# Side-chain preferences of a minibinder against archaeal prefoldin subunit beta

An arginine projects from the middle of a helical site on archaeal prefoldin subunit beta, offering both a positive charge and a long hydrocarbon stem. A leucine and two threonines lie nearby, with acidic residues toward one end of the site and further basic residues toward the other. All structures and binding outcomes described here are computed rather than measured.

Target sequence: MENLPSNVQHQISQFQQTQQRAQALANQKRQLEVNLKETEQALEELKKLDEDSTIYKSVGGIMAETDSADAKDELEDKKETLNLRVKTVERQQERINDKLEKMRAKIQDALRGQQSPADAA

Starting 90-residue minibinder: PSEAERLRRAAVDIFFDVAEEAADDPEFHERVLDILDPPVEGVIRAVRRYVRAGGRDERKLAAVRRAYRRVRRVAAALRRRIRARQRARQ

Predicted complex (target, then binder):
């Protein structure tokens, strides 16, 4: 409700936009972790099956028969690439969190300078 | 380390390098990873097949090299797009 200078209003808008980007990264990481857990569970179930067991996988909405050893390899490859993606998203989260902290401090300094510049000195 | 292991490691390094280059553009960062996943998975898969064959099958080693070259080509294209997007935001 205060009458804020336009540069401070812009800084707050930029902060809010950056917070939305941080939330998108968190959502992306959560989905990757779900995919990882599903992949790990599938690998555990394959380890319980006899090598002669019939295995089906979904390909474009149809179920196709596949070999147990090939299925394990495919899931292991997928697990490794999902782990790489999680690690990159975590690195990006650290960068954006550092950016948000700097932006918060800059806004706080701007507000402090506006309201009580003589007391801040 | 074998050539196949060196190429796998190099592909993973490229994956992280390109992802970091796109870090300031979160929406494109996700697309970058989506585009890089298939070629990187291709290297991982080719190396696994080569190792399972005893680590001496020259055709399977050639497949590892081809998969790695694909990672390099895709990464080069992505880096050009990342730089173009960075210029457009400045």
């Amino acid at each position: 409700m205060e009458n804020l200078p336009s540069n401070v209003q812009h800084q707050i808008s930029q902060f809010q936009q950056t917070q939305q980007r941080a939330q998108a990264l968190a959502n992306q990481k959560r989905q990757l972790e779900v995919n990882l857990k599903e992949t790990e569970q599938a690998l555990e179930e394959l380890k319980k099956l006899d090598e002669d067991s019939t295995i089906y996988k979904s390909v474009g909405g149809i179920m196709a028969e596949t070999d147990s050893a090939d299925a394990k390899d495919e899931l292991e490859d997928k697990k490794e690439t999902l782990n790489l993606r999680v690690k990159t998203v975590e690195r990006q989260q650290e960068r954006i969190n550092d950016k948000l902290e700097k932006m918060r401090a800059k806004i706080q300094d701007a507000l402090r300078g506006q309201q009580s510049p003589a007391d801040a000195a | 380390p074998s050539e196949a292991e060196r190429l796998r490691r190099a592909a993973v390094d490229i994956f992280f390098d390109v992802a970091e280059e796109a870090a300031d553009d979160p929406e494109f960062h996700e697309r970058v990873l989506d585009i890089l996943d298939p070629p990187v998975e291709g290297v991982i898969r080719a190396v696994r097949r080569y190792v399972r064959a005893g680590g001496r099958d020259e055709r399977k080693l050639a497949a590892v090299r081809r998969a790695y070259r694909r990672v390099r080509r895709v990464a080069a294209a992505l880096r050009r797009r990342i730089r173009a997007r960075q210029r457009a935001r400045q």

In the starting model, the binder's first helix lays F15 and F16 against target L84 and T88. Its second helix meets the central arginine, target R85, with D34 and D37, then continues toward target D77 and D73.

## F16P+E41P

For the F16P+E41P variant, predicted binding deteriorates sharply. Binder F16 originally rests against target L84, K87, T88 and R91, and binder E41 against target D77 and T81, but the variant cannot be placed reliably. Proline lacks the backbone amide hydrogen that a helix needs, so both contact helices may be distorted.

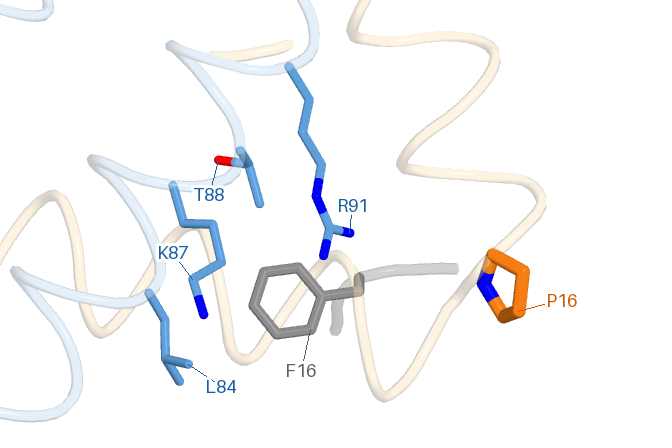
F16P, overlaid on the earlier pose beside target L84, K87, T88 and R91, with the old side chain gray, the new one orange and target residues blue. In every panel, a dashed line is a polar contact in that particular model; the text follows the consensus of the predictions, so the two can differ.

## P26S

According to the prediction, P26S binds about as well as the starting design, which is retained. Serine touches target R21 from the binder's loop, as proline does. Binder A23 trades its contact with target Q92 for a backbone hydrogen bond to target R21, and binder L33 leaves target R85, with no evident net effect.

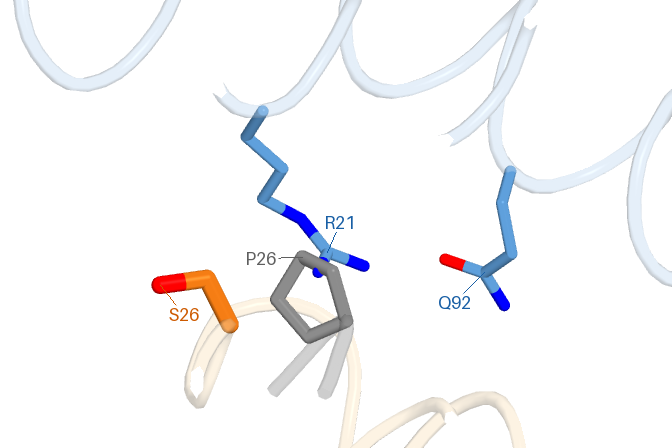
P26S with target R21 and Q92.

## H29S

The result for H29S is that predicted binding improves, making this the best design so far. Histidine in the second helix both presses against target Q92 and hydrogen-bonds to it, whereas serine keeps only the hydrogen bond. Binder P26 gains a backbone hydrogen bond to target Q28, suggesting that the smaller side chain lets the neighboring loop settle more favorably.

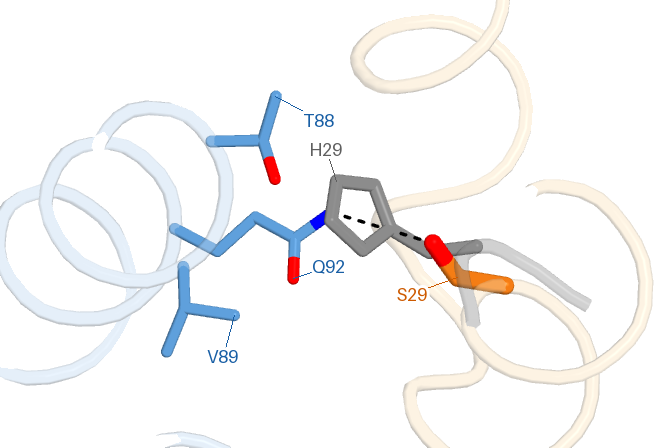
H29S with target T88, V89 and Q92.

## E27D+L33H+R45H

For the binder carrying E27D+L33H+R45H, modelled association is disfavored relative to the H29S design. Loop residue 27 loses a marginal contact with target Q28, residue 33 shifts from target R85 to T88, and residue 45 turns a faint contact with target D77 into a hydrogen bond. Binder R48 gains a salt bridge to target E80, but the bridge from binder D34 to target R85 and the new loop hydrogen bond disappear. These losses may outweigh the gains.

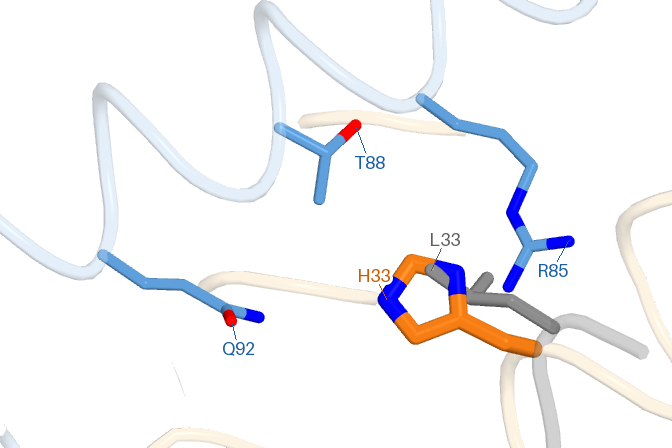
L33H with target R85, T88 and Q92.

## F15L+F16I

For the F15L+F16I variant, binding is expected to deteriorate greatly. The two phenylalanines together cover target L84, R85, K87, T88 and R91, and without them no dependable complex emerges. Both replacements are hydrophobic, so the size or flatness of at least one ring probably matters.

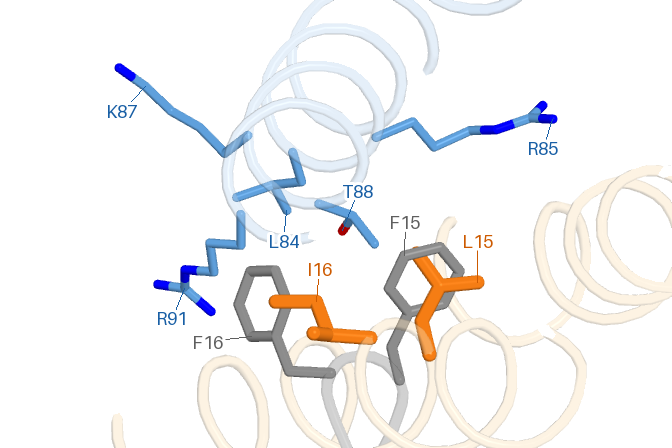
F15L and F16I with target L84, R85, K87, T88 and R91.

## E20D+R52N

According to the prediction, E20D+R52N binds better than the H29S design, and both substitutions are carried forward. Glutamate in the first helix pairs with target R95 alone, whereas the shorter aspartate bridges target R91 and R95. Asparagine at binder position 52 gives up the salt bridge to target D73. Elsewhere, binder L33 reaches target T88 and binder A19 loses a backbone hydrogen bond to target Q92. The additional arginine pairing plausibly explains the gain, although it is not tested separately.

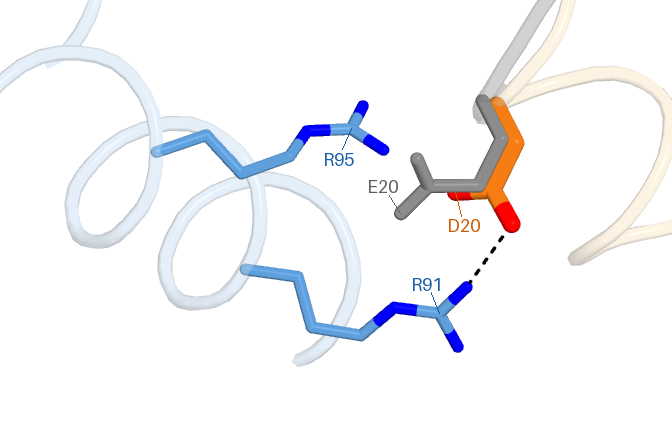
E20D with target R91 and R95.

## S29H+D37I+A84R

The outcome for S29H+D37I+A84R is a large fall in predicted binding, and the design is set aside. Histidine touches target Q92 without serine's hydrogen bond. Isoleucine replaces a salt bridge to target R85 with packing against T81 and R85, while binder position 84, in the third helix, stays off the interface. Binder E30 gains a bridge to target R85, but several first-helix contacts vanish and binder E41 comes close to the like charge of target D77. That repulsion may contribute to the decline.

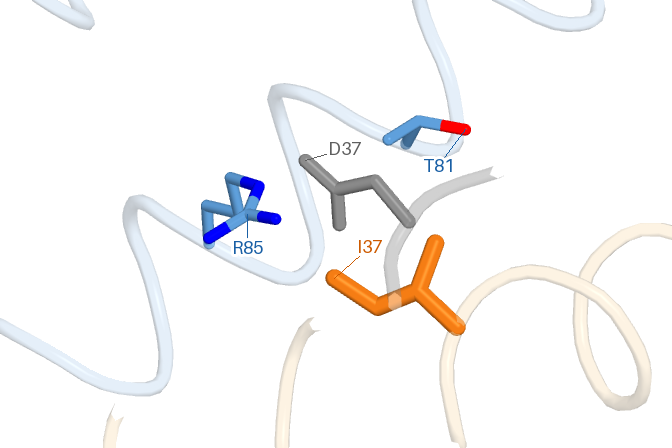
D37I with target T81 and R85.

## D37I+E41L+N52R

For the binder carrying D37I+E41L+N52R, computed association is favored over the best design so far, and all three substitutions are kept. Isoleucine again exchanges a salt bridge for packing against target T81 and R85. Leucine takes over glutamate's contact with target D77, and the restored arginine pairs with target D73. Binder E30 and R45 gain bridges to target R85 and D77 respectively, although binder V12 and F15 lose contacts.

D37I thus appears in two designs with opposite outcomes. Removing the acid beside target D77 may account for the difference, but this binder also has S29 and R52.

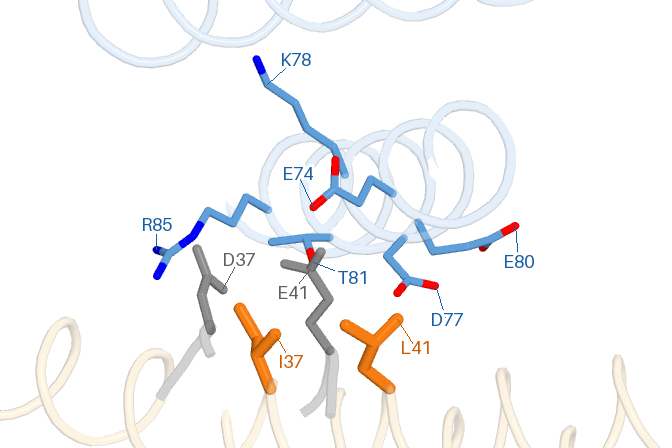
D37I and E41L with target D77, E80, T81 and R85.

## D34W+L41H+R48H

For the D34W+L41H+R48H variant, modelled binding deteriorates severely. The best design so far has salt bridges from binder D34 to target R85 and from binder R48 to target D77, which binder L41 also touches. The variant has no trustworthy bound arrangement. Losing two complementary charges while adding a bulky tryptophan is a plausible cause.

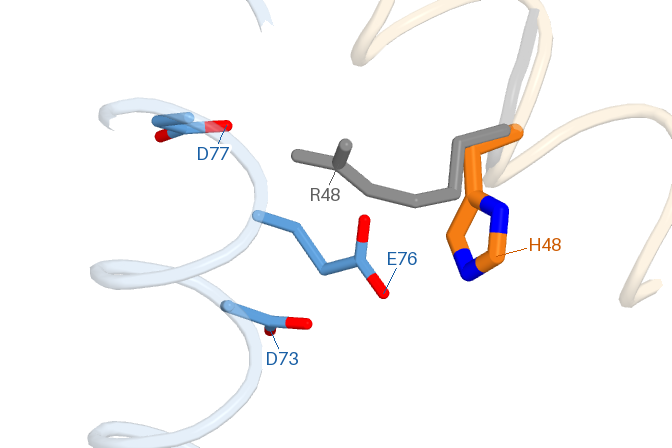
R48H, overlaid on the earlier pose beside target D73, E76 and D77.

## A23Q+P26Y

According to the prediction, A23Q+P26Y binds much like the best design so far, and it is not adopted. Glutamine lies against target R95 as alanine does, and tyrosine makes fuller contact with target R21 than proline. Binder S29 also regains its hydrogen bond to target Q92. Extra bulk around this loop apparently adds little.

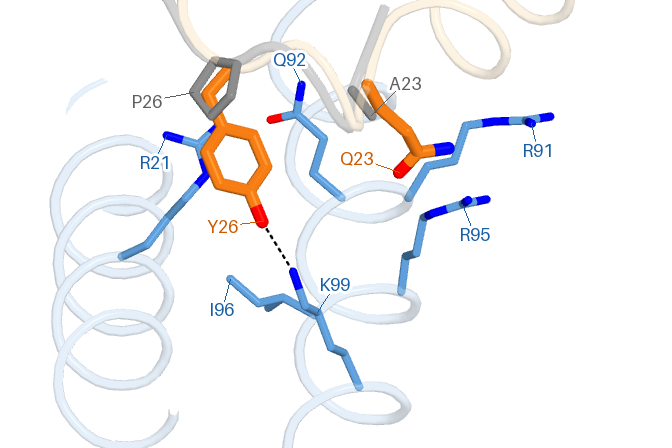
A23Q and P26Y with target R21, Q92 and R95.

## V12I+P26A

The result for V12I+P26A is that predicted binding holds steady, so neither substitution is kept. Isoleucine, like valine, only grazes target L84, and alanine loses proline's faint contact with target R21. Both binder positions appear peripheral in this design.

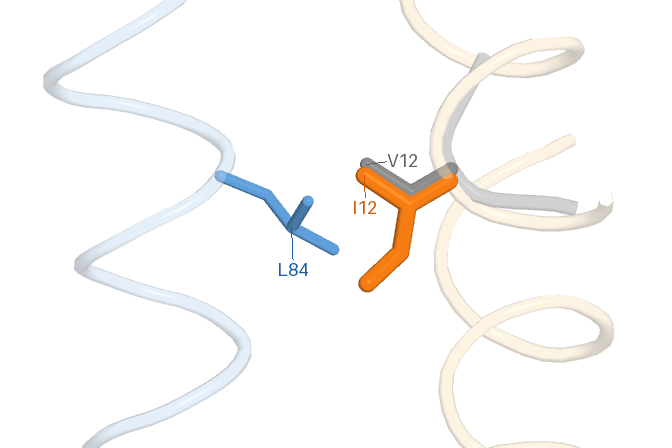
V12I with target L84.

## I37L+L41Q

For the binder carrying I37L+L41Q, predicted association is strongly disfavored relative to the best design so far. Leucine retains isoleucine's contacts with target T81 and R85, while residue 41 moves from target D77 to T81 and forms a hydrogen bond there. These contacts do not explain so large a decline.

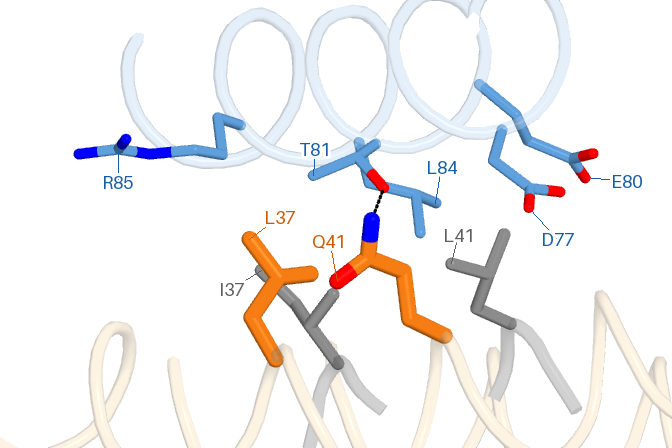
I37L and L41Q with target D77, T81 and R85.

## D20A+D34N+I37A

For the D20A+D34N+I37A variant, binding is expected to weaken greatly. The substitutions remove the charges that pair with target R91 and R85 and shorten the side chain covering target T81 and R85. No reliable placement is found, probably because electrostatic attraction and packing are lost together.

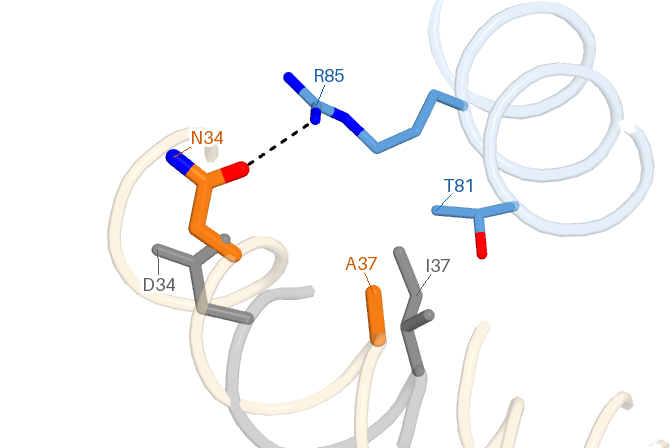
D34N and I37A with target T81 and R85.

## F16E+I44Y+R52N

According to the prediction, F16E+I44Y+R52N binds far worse than the best design so far. Glutamate forms salt bridges with target K87 and R91 but gives up phenylalanine's packing against target L84 and K87. Tyrosine preserves the contact with target E80, and asparagine releases target D73, which binder R48 takes up. Since R52N also occurs in an improved design, the missing ring at position 16 is a likelier cause, though tyrosine may contribute.

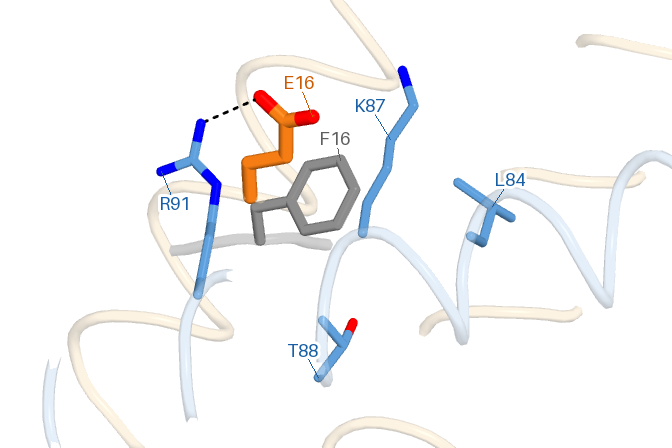
F16E with target L84, K87, T88 and R91.

## L33V+E58R

The outcome for L33V+E58R is little change in computed binding, and the best design so far stands. Valine only brushes target R85 and T88, whereas leucine rests against T88. Position 58, in the binder's third helix, makes no lasting contact in either form. A hydrogen bond gained between binder S29 and target Q92 may offset the salt bridge lost between binder E30 and target R85.

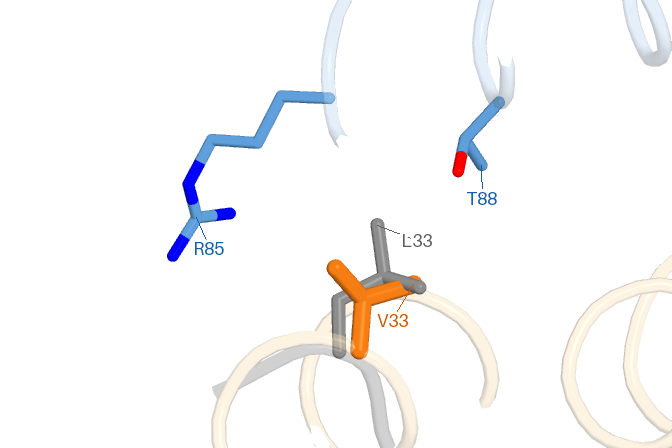
L33V with target R85 and T88.

## V12M+F16Q

For the binder carrying V12M+F16Q, modelled association is heavily disfavored relative to the best design so far. Methionine reaches target L84 more fully than valine, but glutamine touches only target R91, abandoning L84 and K87. Added packing from position 12 seems unable to replace the aromatic ring.

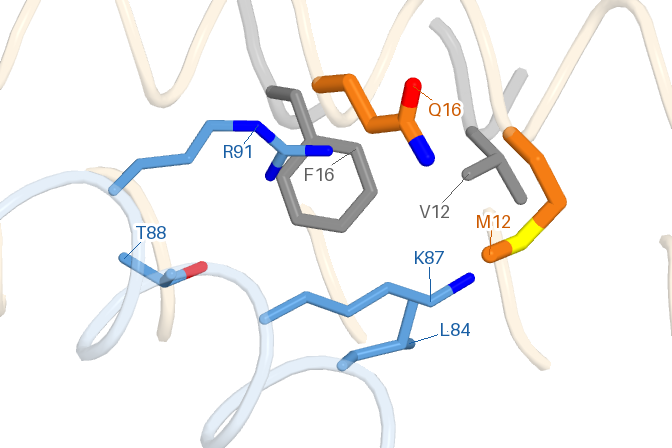
V12M and F16Q with target L84, K87, T88 and R91.

## What the predictions favor

The best design overall carries E20D+H29S+D37I+E41L. It has a confidently modelled interface and is predicted to bind far better than the start.

Its sequence: PSEAERLRRAAVDIFFDVADEAADDPEFSERVLDILIPPVLGVIRAVRRYVRAGGRDERKLAAVRRAYRRVRRVAAALRRRIRARQRARQ

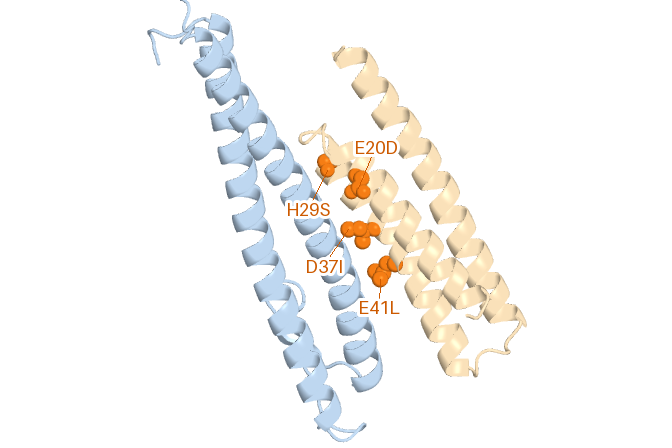
The whole complex, with the target pale blue, the binder pale orange and side chains that differ from the start as orange spheres.

The predictions favor a hydrophobic center flanked by complementary charges. On the binder's first helix, F15 and F16 cover target L84, and F16 extends along target K87 and R91. Every design replacing F16 fares far worse, although each includes other substitutions. On the second helix, the preferred combination is isoleucine at 37 against target T81 and R85, leucine at 41 beside target D77, and a small serine at 29, the only substitution to improve predicted binding on its own.

Around this center, the models favor acidic binder residues at 20, 24, 30 and 34, facing target R85, R91 and R95, and binder arginines at 45, 48 and 52, facing target D77 and D73. The bridges from positions 30 and 52 appear dispensable in some designs, and binder positions 12, 23, 26 and 58 tolerate some variation. The predictions argue against prolines in the contact helices, nonaromatic replacements for the phenylalanine pair, polar replacements for binder L41, and removing several salt bridges at once.